The target is a DUF6299 family protein from an unclassified Streptomyces, possibly a single domain of it.

Target sequence: MPLRPVLGALGAATAAVLALSTPATAAPGDNLTIDQTARLSADGTVTVYGTYRCFDASGPAFVGAAISQDPSATRYGIGGTRAVCDGAYHRWHDSGTVTSNRLTPGPARVEAALVELRPHNGLPLPHIHASHERNVVLVED

Starting nanobody, numbered sequentially along its chain: QVQLQESGGGLVQAGGSLRLSCAASGSALSDTYITWYRQAPGKQREWVATMIDPYILLYASSVEGRFTLSRDNAKNTVYLQMNSLKPEDTAVYYCNLRRGSDQYWGQGTQVTVSS

Folding the sequences together gives this model.
């Protein structure tokens, strides 16, 4: 199921209330969550948190995230952090600096993905293990 | 009819900078993975950086901190800003767009870093 057309088209504030966590895409056993609170520091650094689980990766894996504060507004990439796919649950966080006048404390939307660079004939190709998006609250540190 | 056109390569002295462009036509960048690879003479093609819509950015350890991905949606173009270039960065740089199971490649742009 594509995440964007279903979620965006419904447009209802009541649907957003029912789903503080929007539909996630994951393989069986894989998991990715986003914490409800993200941090905004004075220098414009945003930190997003969550948990993940993945199994037996053939190549390096990462959790990456992006944030926005208006569905029509620019989405800001936060970078990525290395993931361990050993079948256990782990916490993740990503930190990245965004121009301080572009994000403010308050409601925001985070999109995250657990990605493996899976070898295919010697060439690492992105493979999504799980993805998730969620309304969060940016709080000042 | 997805087509990718790389540009911005050239000759630069070590420590210098270049910005590569990957312009896409026939497909929007939404729900795509844009990946830069590079291939030096006599070597296998290696991964450099990946942009996953929505703006999830991943970098190979050899370029992290020196290379930066960005994009311009109005021009349907992804950029690779390459700073602090080293002779080891000399290669043909290729852009790859992936949408679902489909992949598209550009023709490549040569980057040469002299000491």
């Amino acid at each position: 199921m594509p995440l964007r057309p279903v979620l965006g088209a419904l447009g209802a504030a009541t649907a957003a209330v029912l789903a503080l966590s929007t539909p996630a895409t994951a393989a069986p056993g894989d998991n990715l969550t986003i914490d409800q609170t993200a941090r905004l520091s004075a220098d414009g650094t945003v930190t997003v948190y969550g948990t993940y689980r993945c199994f037996d990766a053939s190549g390096p894996a990462f959790v990456g995230a992006a944030i926005s504060q208006d569905p029509s507004a620019t989405r800001y990439g936060i970078g990525g952090t290395r993931a361990v796919c050993d079948g256990a649950y782990h916490r993740w966080h990503d930190s990245g600096t965004v121009t301080s006048n572009r994000l403010t404390p308050g409601p925001a939307r985070v999109e995250a993905a657990l990605v493996e660079l899976r070898p295919h004939n010697g060439l690492p190709l992105p493979h999504i293990h799980a993805s998730h998006e969620r309304n969060v609250v940016l709080v000042e540190d | 009819q997805v087509q990718l056109q790389e540009s911005g390569g050239g000759l630069v002295q070590a420590g210098g900078s270049l910005r590569l462009s990957c312009a896409a036509s026939g497909s929007a960048l939404s729900d795509t993975y844009i990946t830069w690879y590079r291939q030096a003479p006599g070597k296998q093609r290696e991964w450099v950086a990946t942009m996953i819509d929505p703006y999830i950015l991943l970098y190979a350890s050899s370029v992290e901190g020196r290379f930066t991905l960005s994009r311009d949606n109005a021009k349907n173009t992804v950029y690779l800003q390459m700073n602090s270039l080293k002779p080891e960065d000399t290669a043909v740089y290729y852009c790859n767009l992936r949408r679902g199971s489909d992949q598209y490649w550009g023709q490549g742009t040569q980057v040469t870093v002299s000491s």

All structures and effects described here come from computational prediction, not measurement, and may not reflect real binding.

## Mutant 1: Asp53Tyr + Ile56Thr

After Asp53Tyr + Ile56Thr, both in CDR2, the binder was predicted to bind about as before. Ile56 had rested against target Gly64, Ala112 and Ala113, whereas threonine only grazed Gly64. Tyr53 brushed target Arg75, where the aspartate had made no lasting contact. The pose shifted, and binder Tyr55 moved from Arg75 to Ala113, perhaps making up for what position 56 lost. The starting design remained the running best.

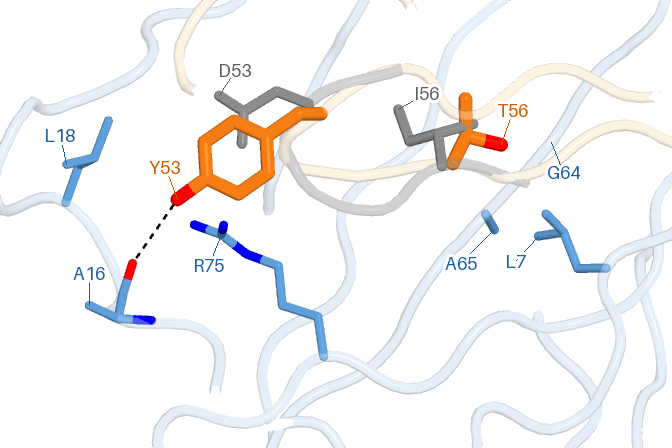
Asp53Tyr + Ile56Thr near target Gly64, Ala65 and Arg75, with the old binder laid onto the new pose, old side chains in gray, new ones in orange and target residues in blue. Here and below, any dashes link polar atoms that lie close in one sampled model; the text goes by what most predictions agree on, which may be fewer bonds.

## Mutant 2: Leu58Tyr

What Leu58Tyr did, basically, was reduce predicted binding. Leu58 in CDR2 had lain against target Phe62 and Val115, and with tyrosine the binder could not be placed reliably. A longer, rigid ring with a polar tip may have fitted this hydrophobic spot poorly. Leucine stayed.

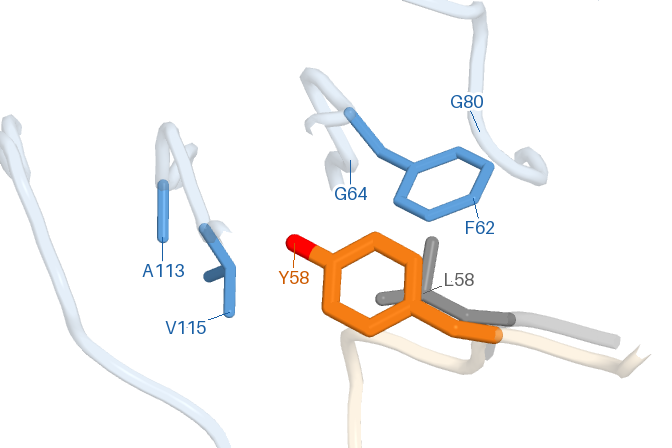
Leu58Tyr with target Phe62, Gly64 and Val115.

## Mutant 3: Ile56Trp

The modelled grip of the Ile56Trp variant on the target loosened, and no dependable binding arrangement emerged. Isoleucine had sat on target Gly64, Ala112 and Ala113. Such small residues let a partner come close to the strand backbone, and the bulky indole may have prevented that approach. The substitution was dropped.

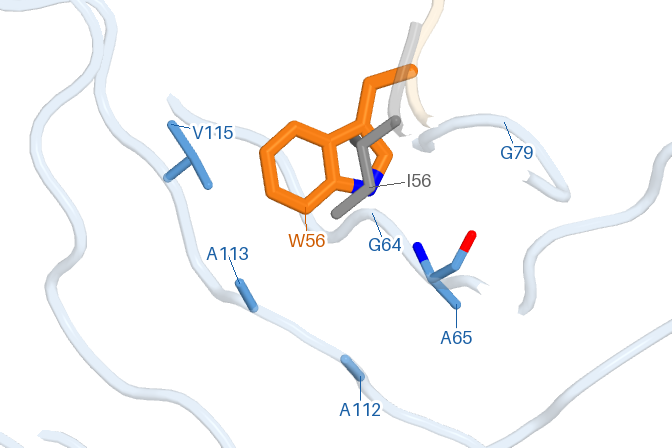
Ile56Trp with target Gly64, Ala112 and Ala113.

## Mutant 4: Tyr33Phe + Ile52Val

After Tyr33Phe + Ile52Val, the binder was expected to bind much more tightly. Phe33 in CDR1 kept the tyrosine's contacts with target Pro126 and Ile128. Val52 in CDR2 only skimmed target Val115 and Ile128, which isoleucine had pressed against, while framework Tyr37 gained side-chain packing with target Pro124.

Removing a hydroxyl from nonpolar surroundings can lower the cost of burial, and a shorter neighbor may have let the binder settle better. Neither substitution was tried alone, so the credit belonged to the pair. This mutant became the running best.

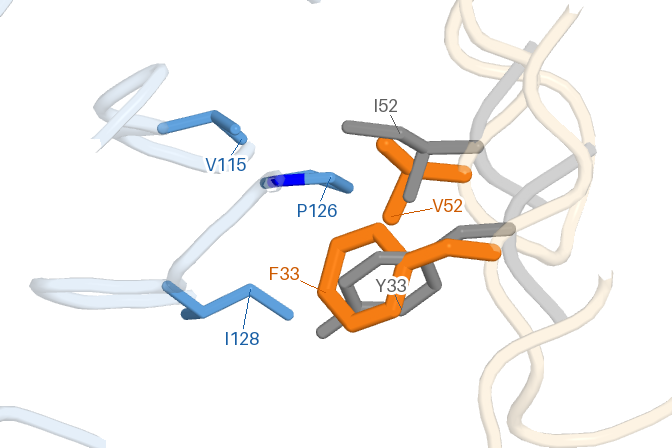
Tyr33Phe + Ile52Val with target Val115, Pro126 and Ile128.

## Mutant 5: Pro54Tyr + Leu58Ile

Pro54Tyr + Leu58Ile reduced predicted binding. Pro54 in CDR2 had leaned on target Arg75 and Glu111, but tyrosine found no stable partner. Ile58 reached the same target residues as leucine, Phe62 and Val115. The visible loss was therefore at position 54, although a cost from isoleucine's different branching could not be excluded. Neither substitution was kept.

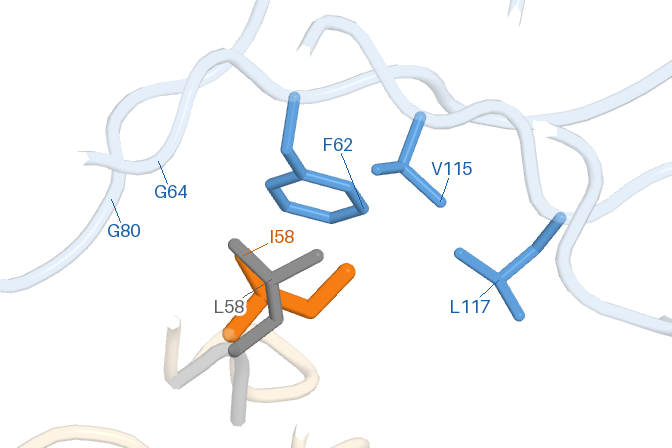
The Leu58Ile substitution with target Phe62, Val115 and Leu117.

## Mutant 6: Ile56His

The computed grip of the Ile56His variant loosened sharply, and its position on the target became uncertain. In the running best, Ile56 covered target Gly64, Ala65, Ala112 and Ala113. A flat, polar imidazole was probably a poor replacement for a compact hydrocarbon on this patch. Isoleucine was retained.

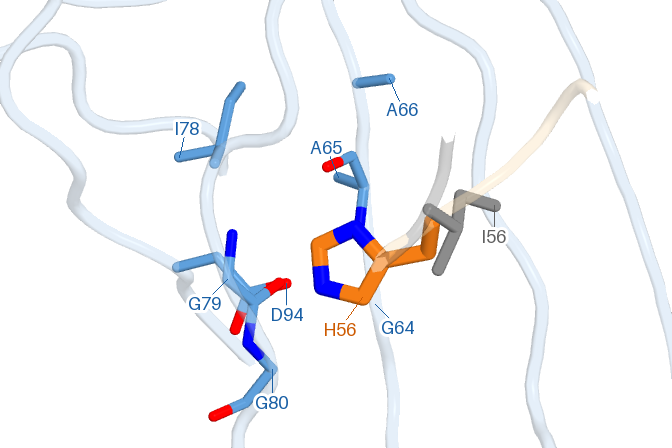
Ile56His laid onto the earlier design's pose, near target Gly64, Ala65 and Ala66.

## Mutant 7: Val52Ser + Arg98Val

After Val52Ser + Arg98Val, the binder was predicted to bind far more loosely. Serine gave up valine's light contact with target Val115 and Ile128, and Val98 in CDR3 lost the arginine's hydrogen bond to the backbone of target Pro126.

The pose also moved. Binder Asp53 formed a salt bridge with target Arg75, and binder Tyr55 left Arg75 for Ala112 and Ala113, while binder Ile56 lost Ala65 and Ala112. The new contacts evidently did not make up for the losses, and this mutant alone could not separate the two substitutions. Both were discarded.

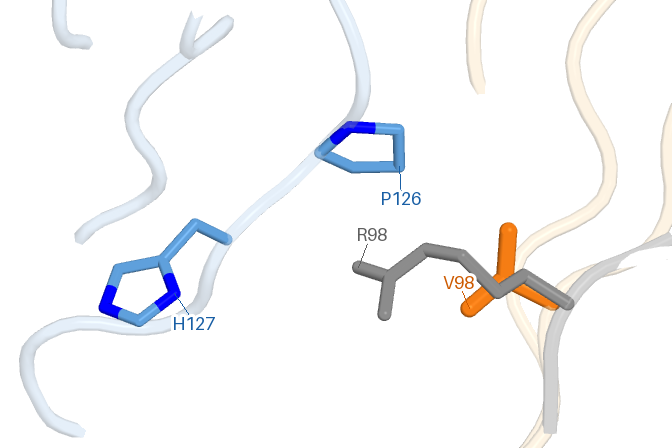
The Arg98Val substitution with target Pro126 and His127.

## Mutant 8: Val52Trp

What Val52Trp did was cut predicted binding severely. Tryptophan made fuller contact than valine had, lying against target Ala113 and Ile128, though it no longer touched Val115. More contact did not mean a better fit, and the large ring may have crowded the neighboring binder side chains. Valine stayed.

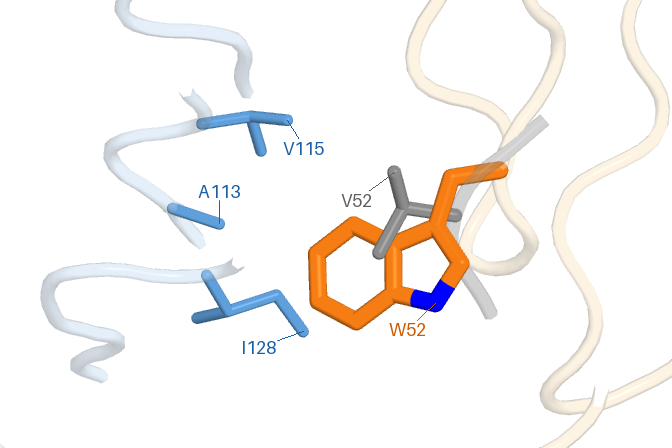
Val52Trp with target Ala113, Val115 and Ile128.

## Mutant 9: Tyr55Ala

The modelled grip of the Tyr55Ala variant tightened. Both the old and the new CDR2 side chain touched target Arg75, so the contacts did not explain the gain. The ring was apparently dispensable, and removing it may have given the loop more room beside the arginine. This mutant became the running best.

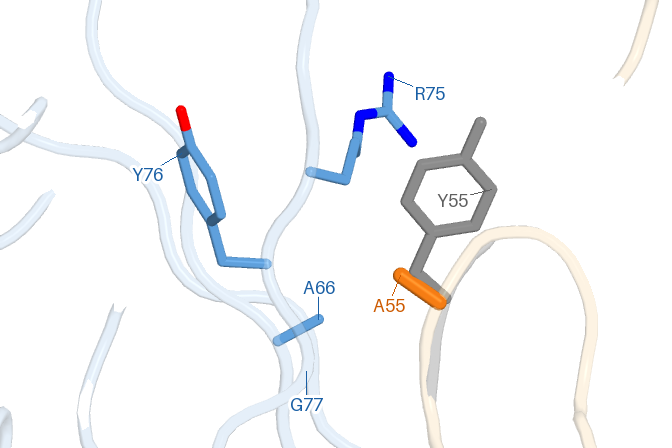
Tyr55Ala with target Ala66, Arg75 and Gly77.

## Mutant 10: Arg98Ala

After Arg98Ala, the binder was expected to bind about as well as the running best. The hydrogen bond to the backbone of target Pro126 disappeared, while binder Gln103 in CDR3 picked up contact with target Leu125. That bond thus seemed replaceable. By inference, the large loss in mutant 7 owed more to Ser52, or to valine specifically at position 98, than to the missing arginine. With nothing gained, Arg98 was kept.

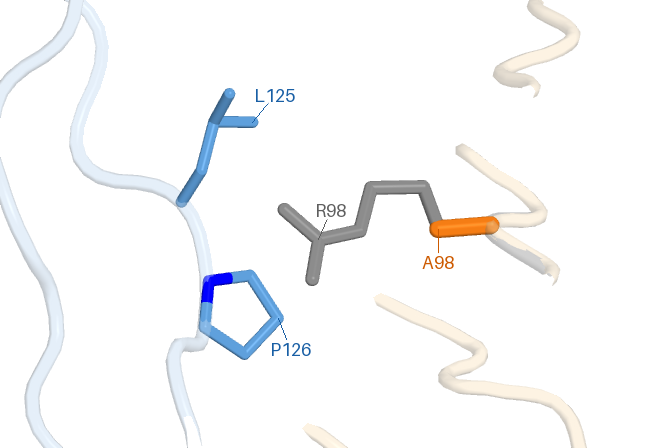
Arg98Ala with target Leu125 and Pro126.

## Mutant 11: Ile56Thr

Ile56Thr on its own greatly reduced predicted binding and left no trustworthy pose. Threonine is branched like isoleucine but shorter and polar, so it probably could not maintain the nonpolar cover over target Gly64, Ala65, Ala112 and Ala113.

The same substitution had been tolerated in mutant 1, alongside Tyr53 and in a shifted pose where binder Tyr55 reached Ala113. The running best had neither tyrosine, which may explain the difference. Ile56 stayed.

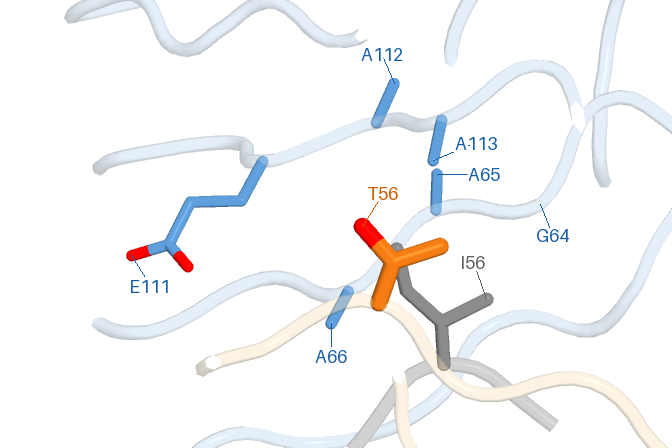
Ile56Thr with target Gly64, Ala65, Ala112 and Ala113.

## Mutant 12: Phe33His

The computed grip of the Phe33His variant loosened. Histidine still met target Ile128 but lost Pro126, and closer contact between binder Val52 and Ile128 did not compensate. Proline rings pair well with aromatic faces, and the smaller, more polar imidazole probably served less well than phenylalanine. The substitution was not carried forward.

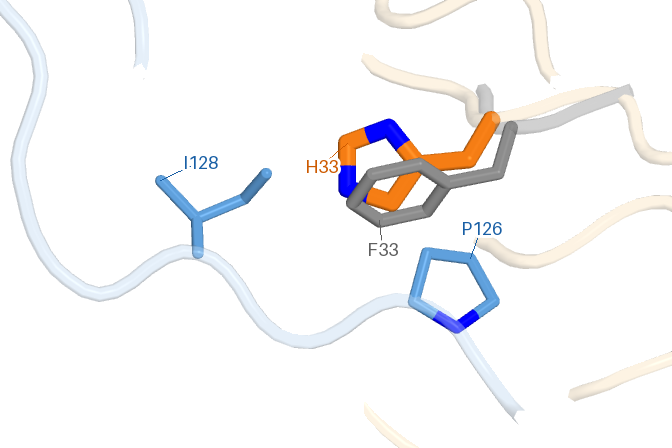
Phe33His with target Pro126 and Ile128.

## Mutant 13: Pro54Glu

After Pro54Glu, the binder was predicted to bind more tightly. Proline had simply rested against target Arg75, whereas glutamate formed a salt bridge with it. Neighboring binder Asp53 also engaged Arg75, through a salt bridge and a backbone hydrogen bond, perhaps because the loop was freer without proline. This put Asp53 near the like charge of target Glu111, a cost that the new interactions apparently outweighed. This mutant became the running best.

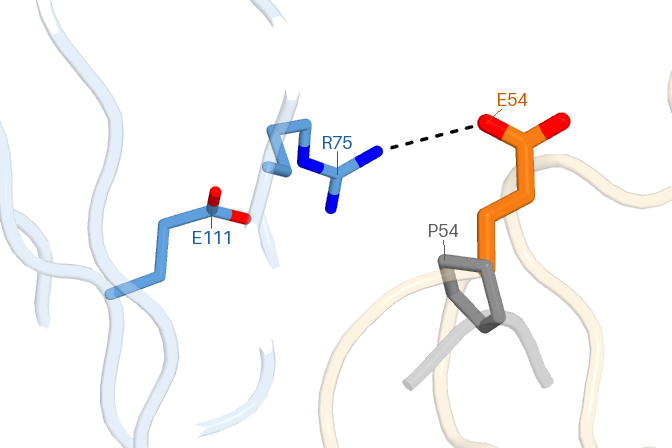
Pro54Glu with target Arg75 and Glu111.

## Mutant 14: Phe33Trp

What Phe33Trp did was lower predicted binding. Tryptophan kept the contacts with target Pro126 and Ile128 and added Val115, so lost contacts could not account for the result. As at position 52, the extra bulk may have disturbed an already close fit. Phenylalanine was retained.

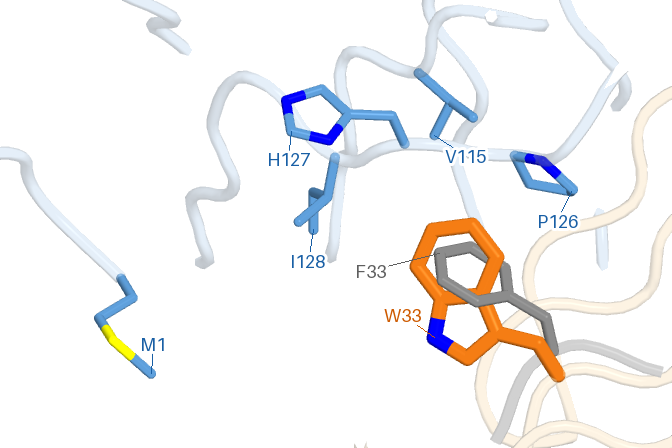
Phe33Trp with target Val115, Pro126 and Ile128.

## Mutant 15: Ile56Tyr + Leu57Ile

The modelled grip of the Ile56Tyr + Leu57Ile variant loosened greatly, with no convincing placement on the target. In the running best, Ile56 had contacted target Gly64, Ala65 and Ala112, and its CDR2 neighbor Leu57 had lain on target Gly77. The earlier results with tryptophan and histidine at position 56 made tyrosine the likelier cause, but Leu57Ile was never tried separately. Both were dropped.

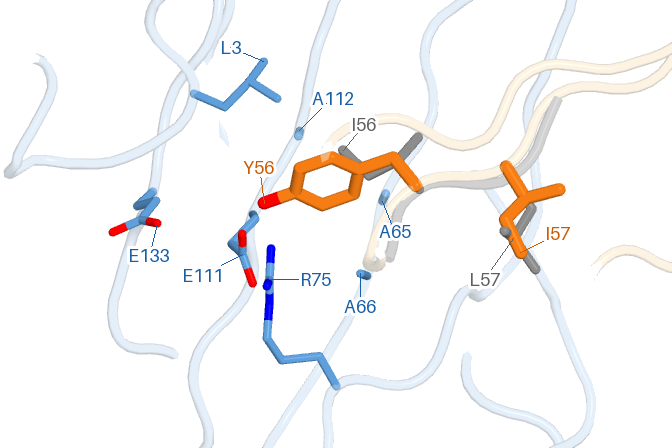
Ile56Tyr + Leu57Ile laid onto the earlier design's pose, near target Ala65, Ala66, Arg75 and Ala112.

## Mutant 16: Asp53Gly

After Asp53Gly, the binder was expected to bind more loosely. Glycine removed the repulsion from target Glu111, but both the salt bridge and the backbone hydrogen bond to Arg75 vanished. The pose shifted, and binder Leu57 left target Gly77. Asp53 had been replaceable in mutant 1, before it engaged Arg75, but here it seemed to help hold the loop in place. Glycine's flexibility may have added to the loss, and aspartate stayed.

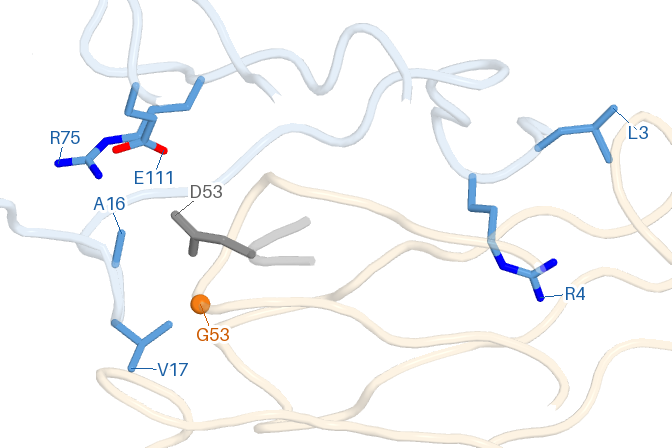
Asp53Gly with target Arg75 and Glu111.

## The final design

The best design overall was mutant 13, carrying Tyr33Phe + Ile52Val + Pro54Glu + Tyr55Ala. It was predicted to bind far better than the starting nanobody, and its interface was modelled with confidence.

Final sequence: QVQLQESGGGLVQAGGSLRLSCAASGSALSDTFITWYRQAPGKQREWVATMVDEAILLYASSVEGRFTLSRDNAKNTVYLQMNSLKPEDTAVYYCNLRRGSDQYWGQGTQVTVSS

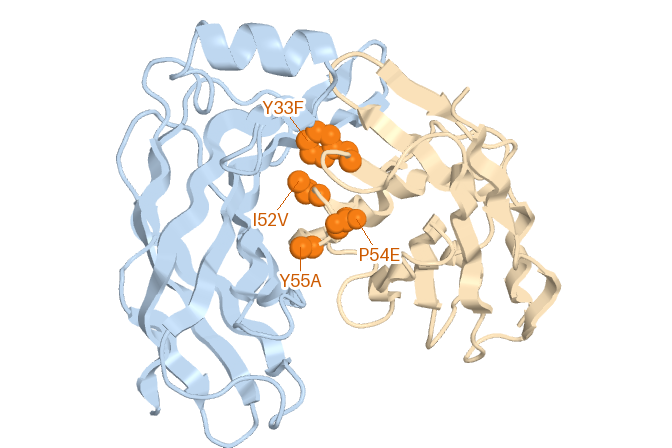
The whole final complex, with the target in pale blue, the binder in pale orange and the side chains that differ from the start as orange spheres.

## What the predictions favored

The predictions favored closely fitting nonpolar side chains over the target's strands. Binder position 56 was the most consistently sensitive, with isoleucine preferred over target Gly64, Ala65 and Ala112. Phenylalanine suited position 33 against target Pro126 and Ile128, and valine did well beside it at 52. Leucine remained the choice at 58, against target Phe62 and Val115, and at 57, over Gly77.

At the target's loop residue Arg75, the predictions favored acidic partners, binder Asp53 and Glu54, followed by a small alanine at 55.

The rest of the interface came largely from positions that were never varied. Framework Tyr37, Arg45 and Trp105 gathered around target Leu123, with Tyr37 also hydrogen-bonding to the Pro124 backbone. Binder Trp47 met target Phe62, Leu117 and Pro124, and binder Thr50 met Pro126. Binder Arg98 contacted target Leu125 and Pro126, although alanine had been tolerated there.

The predictions argued against rings at binder position 56, threonine there on its own, tyrosine at 58, histidine at 33, glycine at 53 and probably serine at 52. They also disfavored tryptophan at 33 and 52, even though it reached new target residues. On this surface, a matched size and a well-placed charge appeared to count for more than added bulk.